# Nanobody replacements against a DUF5678 domain-containing protein

The site on this DUF5678 domain-containing protein from Chloroflexota posed a mixed chemical problem. Methionine, leucine, isoleucine and tryptophan side chains lay among acidic and basic ones, and both ends of the chain contributed loop residues. A binder had to cover the nonpolar surface while leaving the charged groups either paired or open to water.

Target sequence: MTDVMAMYKDKATRQAFISKGLEIYNSLKAQLEPAHNGEIVAIEPNSGDHVVGKTLGKADKAMFQKHPDTWVLFVRIGQPDANIPLKTW

Starting nanobody (VHH) sequence: QVQLVESGGGLVQAGGSLRLSCAASGSIDDIFAMGWYRQAPGKQRELVAVISSSGRTKYADSVEGRSTISSDNAKNTVYLQLSSLKPEDTAVYYCNAGAFLSLSSGGEYDYWGQGTQVTVSS

Modelled complex:
Amino acid sequence: MTDVMAMYKDKATRQAFISKGLEIYNSLKAQLEPAHNGEIVAIEPNSGDHVVGKTLGKADKAMFQKHPDTWVLFVRIGQPDANIPLKTW
Amino acid sequence: QVQLVESGGGLVQAGGSLRLSCAASGSIDDIFAMGWYRQAPGKQRELVAVISSSGRTKYADSVEGRSTISSDNAKNTVYLQLSSLKPEDTAVYYCNAGAFLSLSSGGEYDYWGQGTQVTVSS
């Protein structure tokens, strides 16, 4: 599952993508926490765009409309160690 | 933490159809996708179909046009409808789920069902 949808098995590339997305998360943190804790933020690291959804599916759907077929970091608000890069598709 | 139970496998003649089911239970709120893999004797496990939590689907080339993956979110169940079955579709079919809580390198990001045998006779 994750090997089909998750970002590359190249650890360095995946870690760089995650780090870039988490820098953007940290810049948004004051507006995201605690108000949206437990929700999902989708972050596109190249543009810096983000969307918040109550579920992963809602965040993915909203981000797809802005950035179809694009790698996006999904982060659980309030628990940023819970994150995954997924391609909108 | 996520339990997957498959059903619906069996013996079917070539050209026939089967519907496989996979029910998820446990910590299901963090599931981002569910899907089906298959493994024939002496071969590596391969993807068949996947459906994301947003409802988008992807199929292996070998089954595209002959399979449909769908979900019933109220029941936390995904279905794989296989049609126009061929003897080369004979395999053990495994349900798989990916979840946030399994992001550790320790391998808890993928959950697997027990497998259900599909046998296509000519």
């Amino acid at each position: 599952m994750t090997d089909v949808m998750a970002m590359y098995k190249d650890k360095a590339t995946r870690q760089a993508f995650i780090s870039k997305g988490l820098e953007i998360y940290n810049s948004l943190k004051a507006q995201l926490e605690p108000a949206h804790n437990g929700e999902i933020v989708a972050i596109e690291p190249n543009s810096g765009d983000h969307v918040v959804g109550k579920t992963l599916g809602k965040a993915d759907k909203a981000m797809f409309q802005k950035h179809p077929d694009t790698w996006v970091l999904f982060v659980r608000i309030g628990q940023p160690d819970a994150n995954i890069p997924l391609k909108t598709w | 933490q996520v339990q997957l139970v498959e059903s619906g496998g069996g013996l079917v003649q070539a050209g026939g159809s089967l519907r496989l089911s996979c029910a998820a239970s446990g910590s299901i709120d963090d599931i981002f996708a569910m899907g089906w893999y298959r493994q024939a004797p002496g071969k590596q496990r391969e993807l068949v179909a996947v459906i994301s939590s947003s409802g988008r689907t992807k199929y292996a080339d070998s089954v595209e046009g002959r399979s449909t993956i769908s979900s019933d979110n109220a029941k936390n169940t995904v279905y794989l409808q296989l049609s126009s079955l061929k003897p080369e579709d004979t395999a053990v079919y495994y349900c798989n789920a990916g979840a946030f809580l399994s992001l550790s390198s320790g391998g808890e990001y993928d959950y697997w069902g027990q497998g259900t045998q599909v046998t296509v006779s000519s």

All structures and outcomes here were computed, and none was confirmed by experiment.

In the starting model, the binder's F32, A33, Y37, V50 and N96 surrounded target M1. CDR2 met target D60, F64 and W89, while binder D30 in CDR1 and F100 in CDR3 reached target R76. Each round made replacements in the running best, initially the starting nanobody. Target residues are labelled as such throughout, and all others belong to the binder.

## Round 1: K58->M, A97->D, F100->E

The predicted binding outcome for K58->M, A97->D and F100->E, compared with the starting design, was a large loss. K58 had rested against target W89, A97 had grazed target M1, and F100 had covered target I40, L56, R76, A82 and I84. The variant could not be placed reliably. New carboxylates beside largely nonpolar surface were a plausible cause, though no replacement was isolated. The starting design stayed.

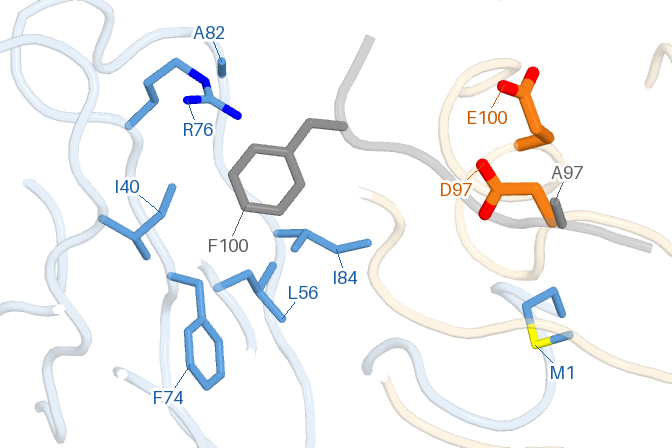
F100->E and A97->D laid onto the earlier pose near target M1, L56 and I84, with old side chains gray, new ones orange and target residues blue. Here and below, any dashes link polar atoms that lie close in one sampled model; the text counts only contacts that most of the models share.

## Round 2: D30->S, F32->Y, K58->A

Modelled binding after D30->S, F32->Y and K58->A was much weaker. D30 had formed a salt bridge with target R76, F32 had sat among target M1, M5, L56, I84 and L86, and K58 had touched target W89. No trustworthy complex emerged, so the loss could not be divided among the replacements. None was kept.

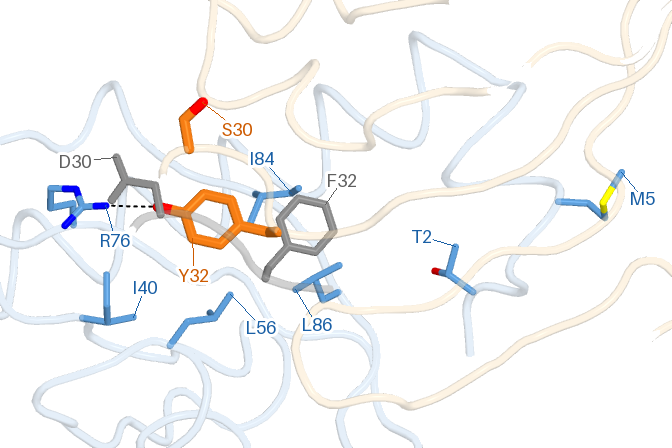
F32->Y and D30->S, with target M5, L56, R76 and I84.

## Round 3: F100->I, L101->G, Y109->K

Together, F100->I, L101->G and Y109->K were predicted to be affinity-enhancing. In CDR3, the smaller I100 kept target L56 and A82 and added N83, while giving up target I40, R76 and I84. L101 had lacked a steady partner, and G101 lay just within reach of target A82 and N83. K109 lost the tyrosine's contact with target T2, which binder E108 took over.

The loop may have settled more comfortably with less bulk, but no single replacement could be credited. This variant became the running best.

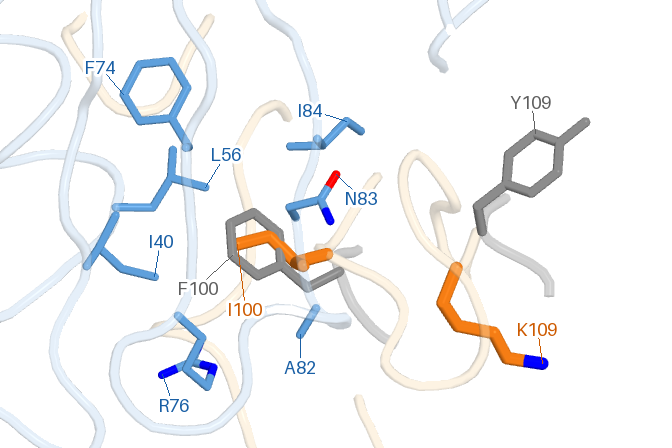
F100->I and Y109->K, with target I40, L56, A82, N83 and I84.

## Round 4: D30->Y

With D30->Y applied, binding was predicted to be roughly maintained. This CDR1 position exchanged its salt bridge to target R76 for packing against target G38, I40 and R76, plus a hydrogen bond to the target G38 backbone. Nearby, binder D29 gained a backbone hydrogen bond with target L56. The new contacts apparently made up for the ion pair without improving on it, and D30 stayed.

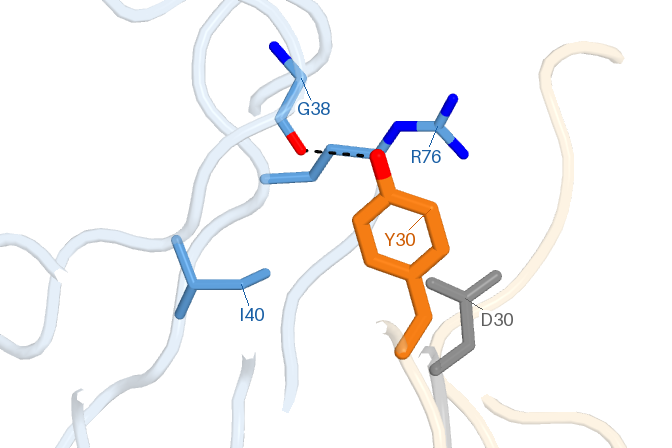
D30->Y, with target G38, I40 and R76.

## Round 5: G98->E

For G98->E, the computed binding outcome against the running best was a large loss. G98 in CDR3 had lain at the edge of target M1, and the glutamate variant had no dependable bound arrangement. Glycine takes up little room and permits unusual backbone angles, and either property could have mattered here. G98 was retained.

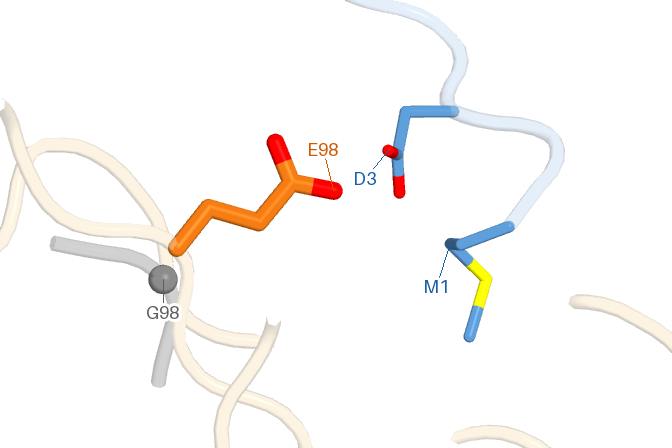
G98->E, with target M1 and D3.

## Round 6: R56->F

Predicted binding after R56->F was far weaker. R56 in CDR2 had lain against target F64 and W89 and hydrogen-bonded to the backbone of that tryptophan. The variant's position on the target was uncertain. Phenylalanine can pack against aromatic rings, but its side chain cannot donate that hydrogen bond, which suggested that nonpolar contact alone was insufficient. The arginine stayed.

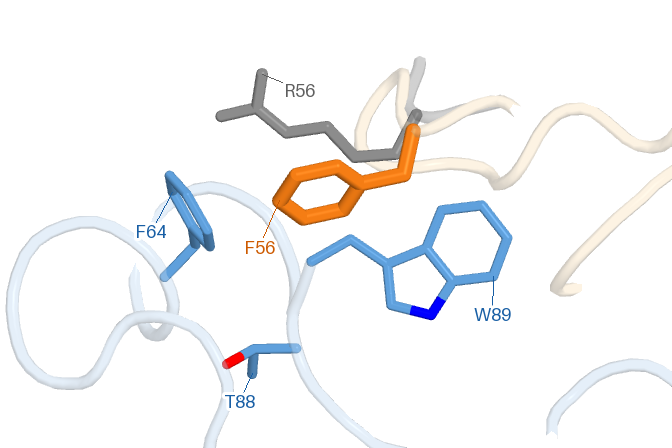
R56->F laid onto the earlier pose, with target F64, T88 and W89.

## Round 7: D30->W

D30->W came out as affinity-reducing in the prediction. The indole lay against target I40, R76 and A82 in place of the salt bridge, and the nanobody shifted. Contacts appeared elsewhere, including L103 with target D81, but F32 and I100 both lost target L56, and I100 also left target A82. Since tyrosine had been tolerated, the larger ring probably cost more by displacing the binder than by removing a charge. It was not carried forward.

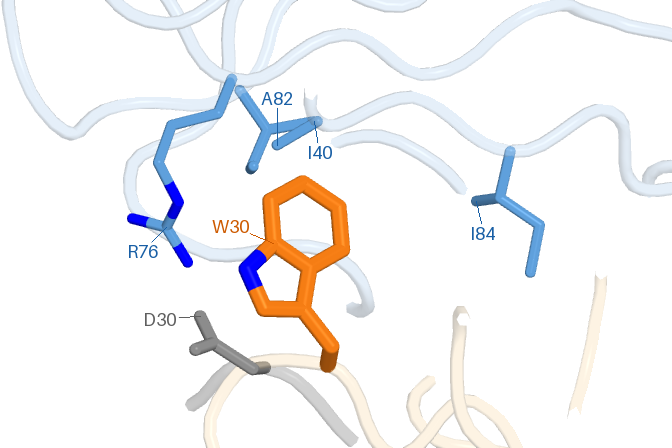
D30->W, with target I40, R76, A82 and I84.

## Round 8: G98->Q

With G98->Q in place, binding was expected to be sharply reduced. Glutamine made no lasting target contact where glycine had brushed target M1, and binder F32, A33 and V50 all lost their packing against that methionine. A neutral side chain had now fared poorly like the acidic one, pointing to crowding or backbone strain more than to charge. The running best was unchanged.

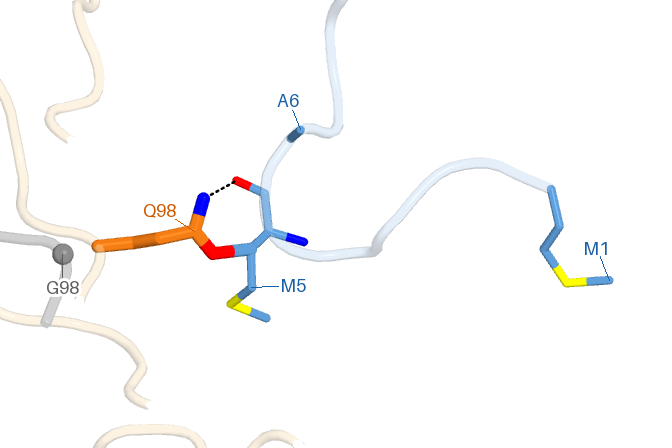
G98->Q, with target M1, M5 and A6.

## Round 9: D30->G, R56->L, E108->D

The modelled binding outcome for D30->G, R56->L and E108->D was a large loss relative to the running best. D30 had paired with target R76, R56 had held target F64 and W89, and E108 had hydrogen-bonded to the side chain and backbone of target T2. All three CDRs changed at once, and there was no reliable structure to show which mattered. The set was dropped.

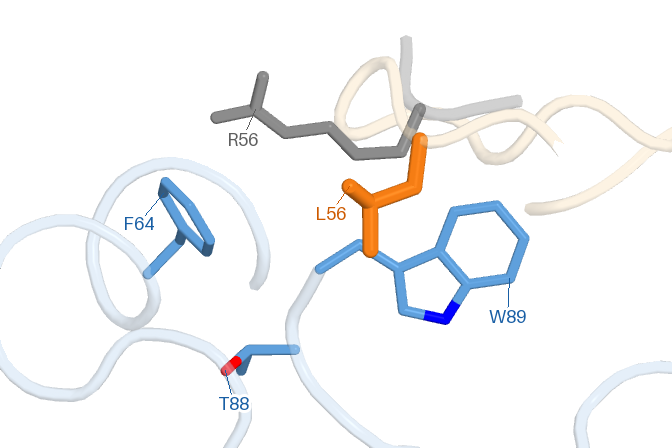
R56->L laid onto the earlier pose, with target F64, T88 and W89.

## Round 10: S104->T

Computed binding after S104->T was about the same. Serine and threonine both made only glancing contact with target D81. The added methyl group seemed to have little to bury or disturb at this peripheral CDR3 position, and S104 remained.

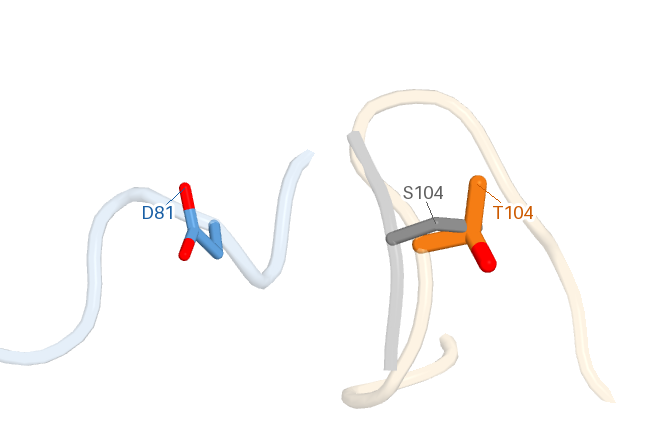
S104->T, with target D81.

## Round 11: I31->L

The prediction for I31->L was essentially affinity-neutral. I31 in CDR1 had no consistent target partner, and L31 only skimmed target L56, while binder A33 picked up contact with target M5. Moving the branch point of a side chain so little involved apparently made no useful difference. I31 was kept.

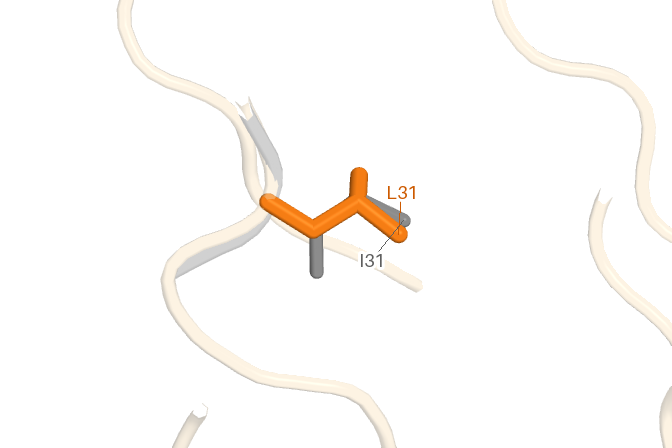
I31->L, with no target residue near enough to be drawn.

## Round 12: R56->L

With R56->L applied alone, predicted binding was greatly reduced. Arginine's packing against target F64 and W89 and its hydrogen bond to the target backbone gave way to a complex that could not be modelled with confidence. This replacement could therefore have been enough to explain round 9. Aliphatic and aromatic substitutes had both fared badly, consistent with a need for arginine's reach and polar tip. R56 stayed.

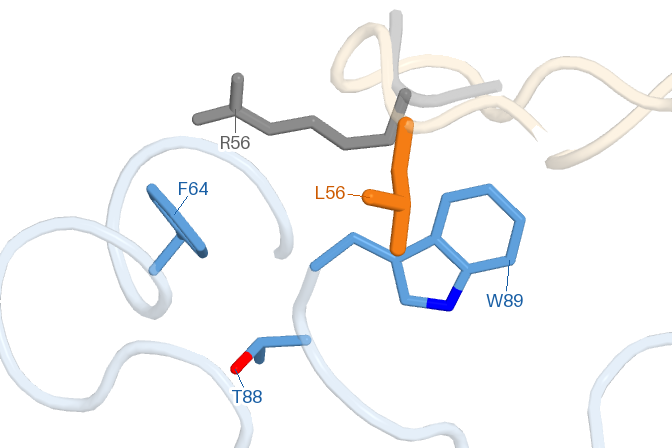
R56->L superimposed on the earlier pose, with target F64, T88 and W89.

## Round 13: F32->Y

For F32->Y, the predicted binding outcome against the running best was a gain. The ring kept its place among target M1, M5, L56, I84 and L86, and the tyrosine added a hydrogen bond to target T2. CDR3 also adjusted: I100 traded target L56 for target I40, the G101 backbone bonded to target R76, and L103 reached target G78. In CDR2, S54 lost its packing against target D60.

Tyrosine appeared to suit a nonpolar patch with a polar rim. The loss in round 2 thus probably arose from the accompanying replacements or the earlier CDR3. The Y32 variant became the running best.

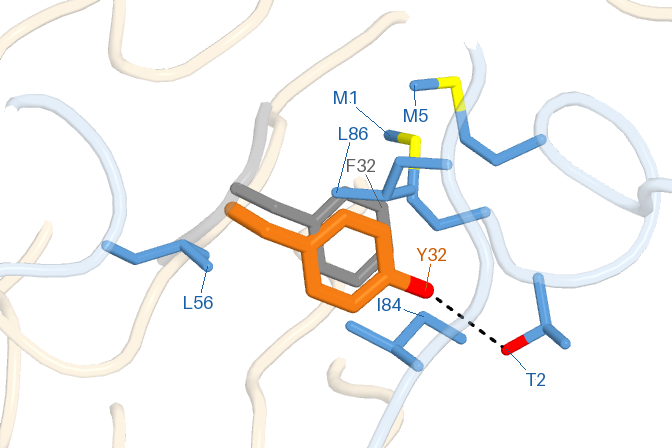
F32->Y, with target M1, T2, M5, L56, I84 and L86.

## Round 14: Y32->F, K58->A, G107->D

Modelled binding after Y32->F, K58->A and G107->D was much weaker. F32 lacked the hydrogen bond to target T2 and the contact with target M1, and A58 lost the lysine's light touch on target V4. G107 had made a backbone hydrogen bond with target D81, whereas D107 merely grazed target N83. The CDR3 contacts gained in round 13 disappeared, although D110 gained a bond to target T2. Reverting the tyrosine probably contributed, but its share was not separable. The running best stood.

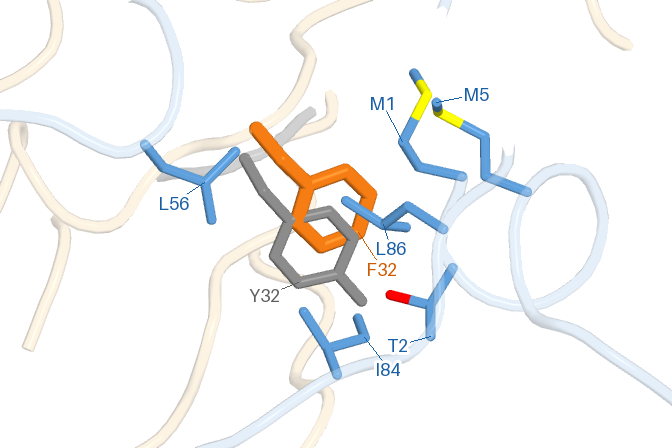
Y32->F, with target M1, T2, M5, L56, I84 and L86.

## Round 15: S102->K, G107->K, E108->D

As a set, S102->K, G107->K and E108->D were computed to be affinity-reducing. Position 102 stayed marginal, and D108 preserved the glutamate's contacts with target T2 and I84. K107 lost the glycine's backbone bond to target D81. Binder S105 and G106 formed new backbone bonds with target D81, R14 and N83, while CDR3 let go of target I40, R76 and G78. The rearranged loop may have fitted less well, though these contacts did not clearly explain the loss. The set was not kept.

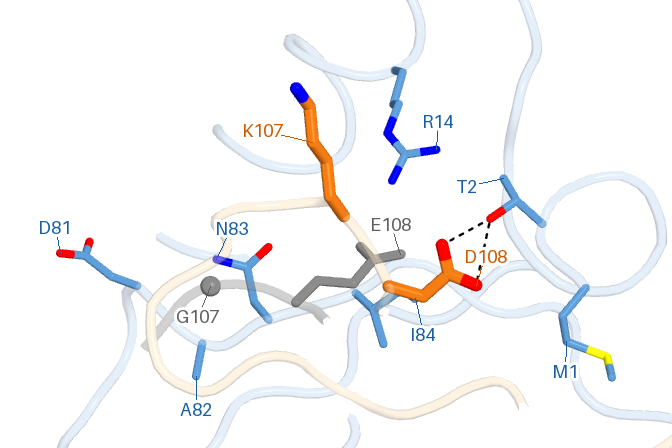
E108->D and G107->K, with target T2, R14, D81, N83 and I84.

## Round 16: I31->L, R56->K, E108->Q

With I31->L, R56->K and E108->Q applied, binding was predicted to be reduced. Position 31 lost only a faint contact with target L56. K56 kept the packing and backbone bond at target W89, but lost target F64 and the salt bridge that R56 made with target D60 in the running best. Q108 stayed against target I84 but no longer engaged target T2. Because I31->L had been neutral earlier, the other two replacements were the likelier causes. None was adopted.

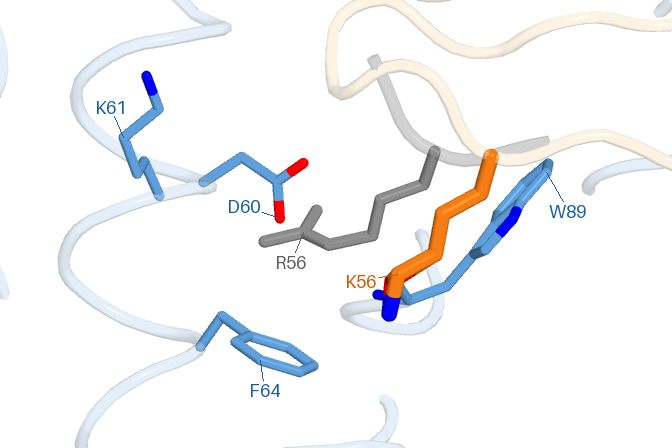
R56->K, with target D60, K61, F64 and W89.

## Round 17: S52->R

The computed binding outcome for S52->R, set against the running best, was a large gain. S52 in CDR2 had touched only target W89. Arginine kept that contact, reached target M5, formed a salt bridge with target D60 and hydrogen-bonded to the backbone of target K87. Its long aliphatic stem and charged tip seemed well matched to this mixture of nonpolar surface and oxygen acceptors.

Binder V50 gained packing against target W89, S54 regained it against target D60, and the D29 backbone bonded to target R76. The CDR3 contacts from round 13 were lost again, suggesting that they were dispensable. This variant became the running best.

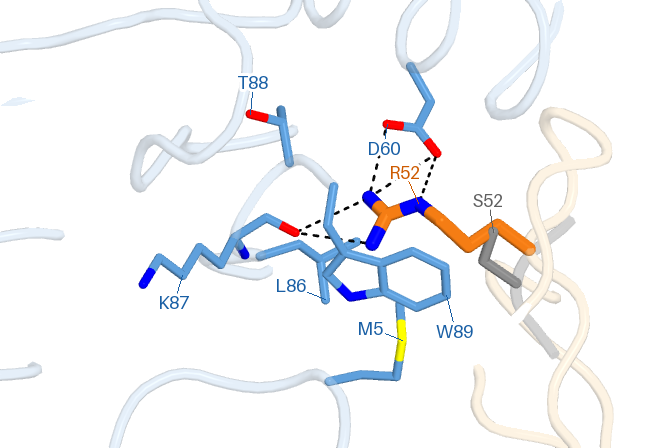
S52->R, with target M5, D60, K87 and W89.

## Round 18: S53->W

Predicted binding after S53->W was far weaker. S53 in CDR2 had hydrogen-bonded to the backbone of target G57, which tryptophan only brushed. Neighbouring S54 lost its hydrogen bond and packing with target D60, and D29 exchanged its bond to target R76 for contact with target T55. The bulky indole probably pushed this part of the loop off the target helix. S53 was retained.

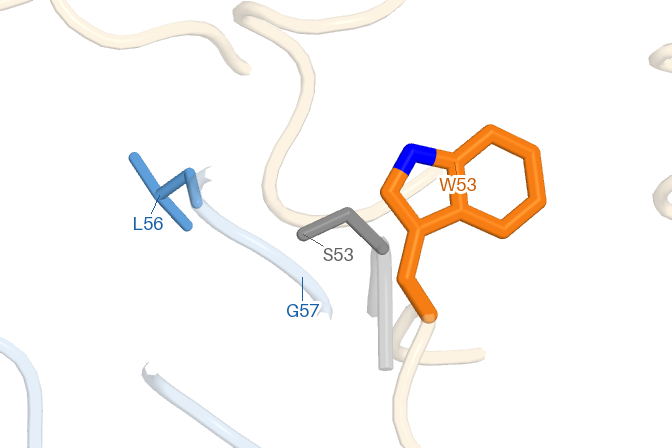
S53->W, with target L56 and G57.

## Round 19: S53->T

S53->T was modelled as strongly affinity-reducing. Although threonine kept a hydroxyl, it lost the bond to the target G57 backbone and made only slight contact with target G57 and D60. Its extra methyl group may have prevented the hydroxyl from lining up. Together with the tryptophan result, this suggested a tight fit around serine, which was kept.

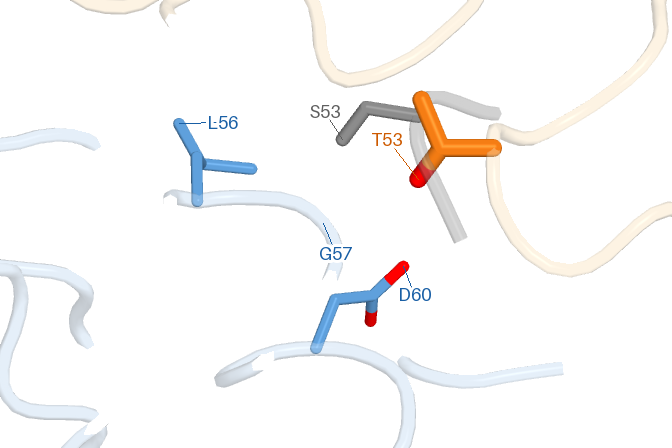
S53->T, with target L56, G57 and D60.

## The resulting design

The best design overall came from round 17 and carried F32->Y, S52->R, F100->I, L101->G and Y109->K. It was predicted to bind far better than the starting nanobody, and its interface was modelled with confidence.

Final sequence: QVQLVESGGGLVQAGGSLRLSCAASGSIDDIYAMGWYRQAPGKQRELVAVIRSSGRTKYADSVEGRSTISSDNAKNTVYLQLSSLKPEDTAVYYCNAGAIGSLSSGGEKDYWGQGTQVTVSS

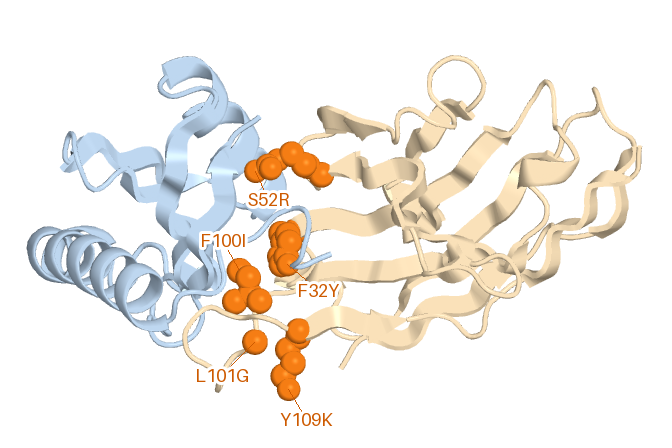
The whole final complex, with the target pale blue, the binder pale orange and side chains that differ from the start as orange spheres.

## What this target wants from a binder

The predictions favored a close enclosure of target M1 by binder Y32, A33, Y37, V50 and N96. Tyrosine was preferred over phenylalanine at position 32, where it also covered target M5, L56, I84 and L86. Its hydrogen bond to target T2 was not evident in the final model, so that bond may not be the whole reason. Nearby position 98 favored glycine over both glutamate and glutamine.

In CDR2, the predictions favored arginine at positions 52 and 56, combining packing around target W89 with hydrogen bonds to the target backbone and, for R52, a salt bridge to target D60. Between them, the small hydroxyl side chains of S53 and S54 bonded to the target helix. Hydrophobic replacements at 56 and larger side chains at 53, even threonine, were the changes to avoid.

In CDR3, the favored design placed nonpolar I100 against target L56, A82, N83 and I84, with acidic E108 and D110 at target T2 and E108 also paired with target R14. Positions 100 and 108 were only changed alongside others, so their preferences were less certain. Conservative replacements at peripheral positions 31 and 104 made little difference, and position 30 accepted aspartate or tyrosine but fared worse with tryptophan. Overall, the predictions favored side chains that added polar partners while preserving the existing nonpolar packing.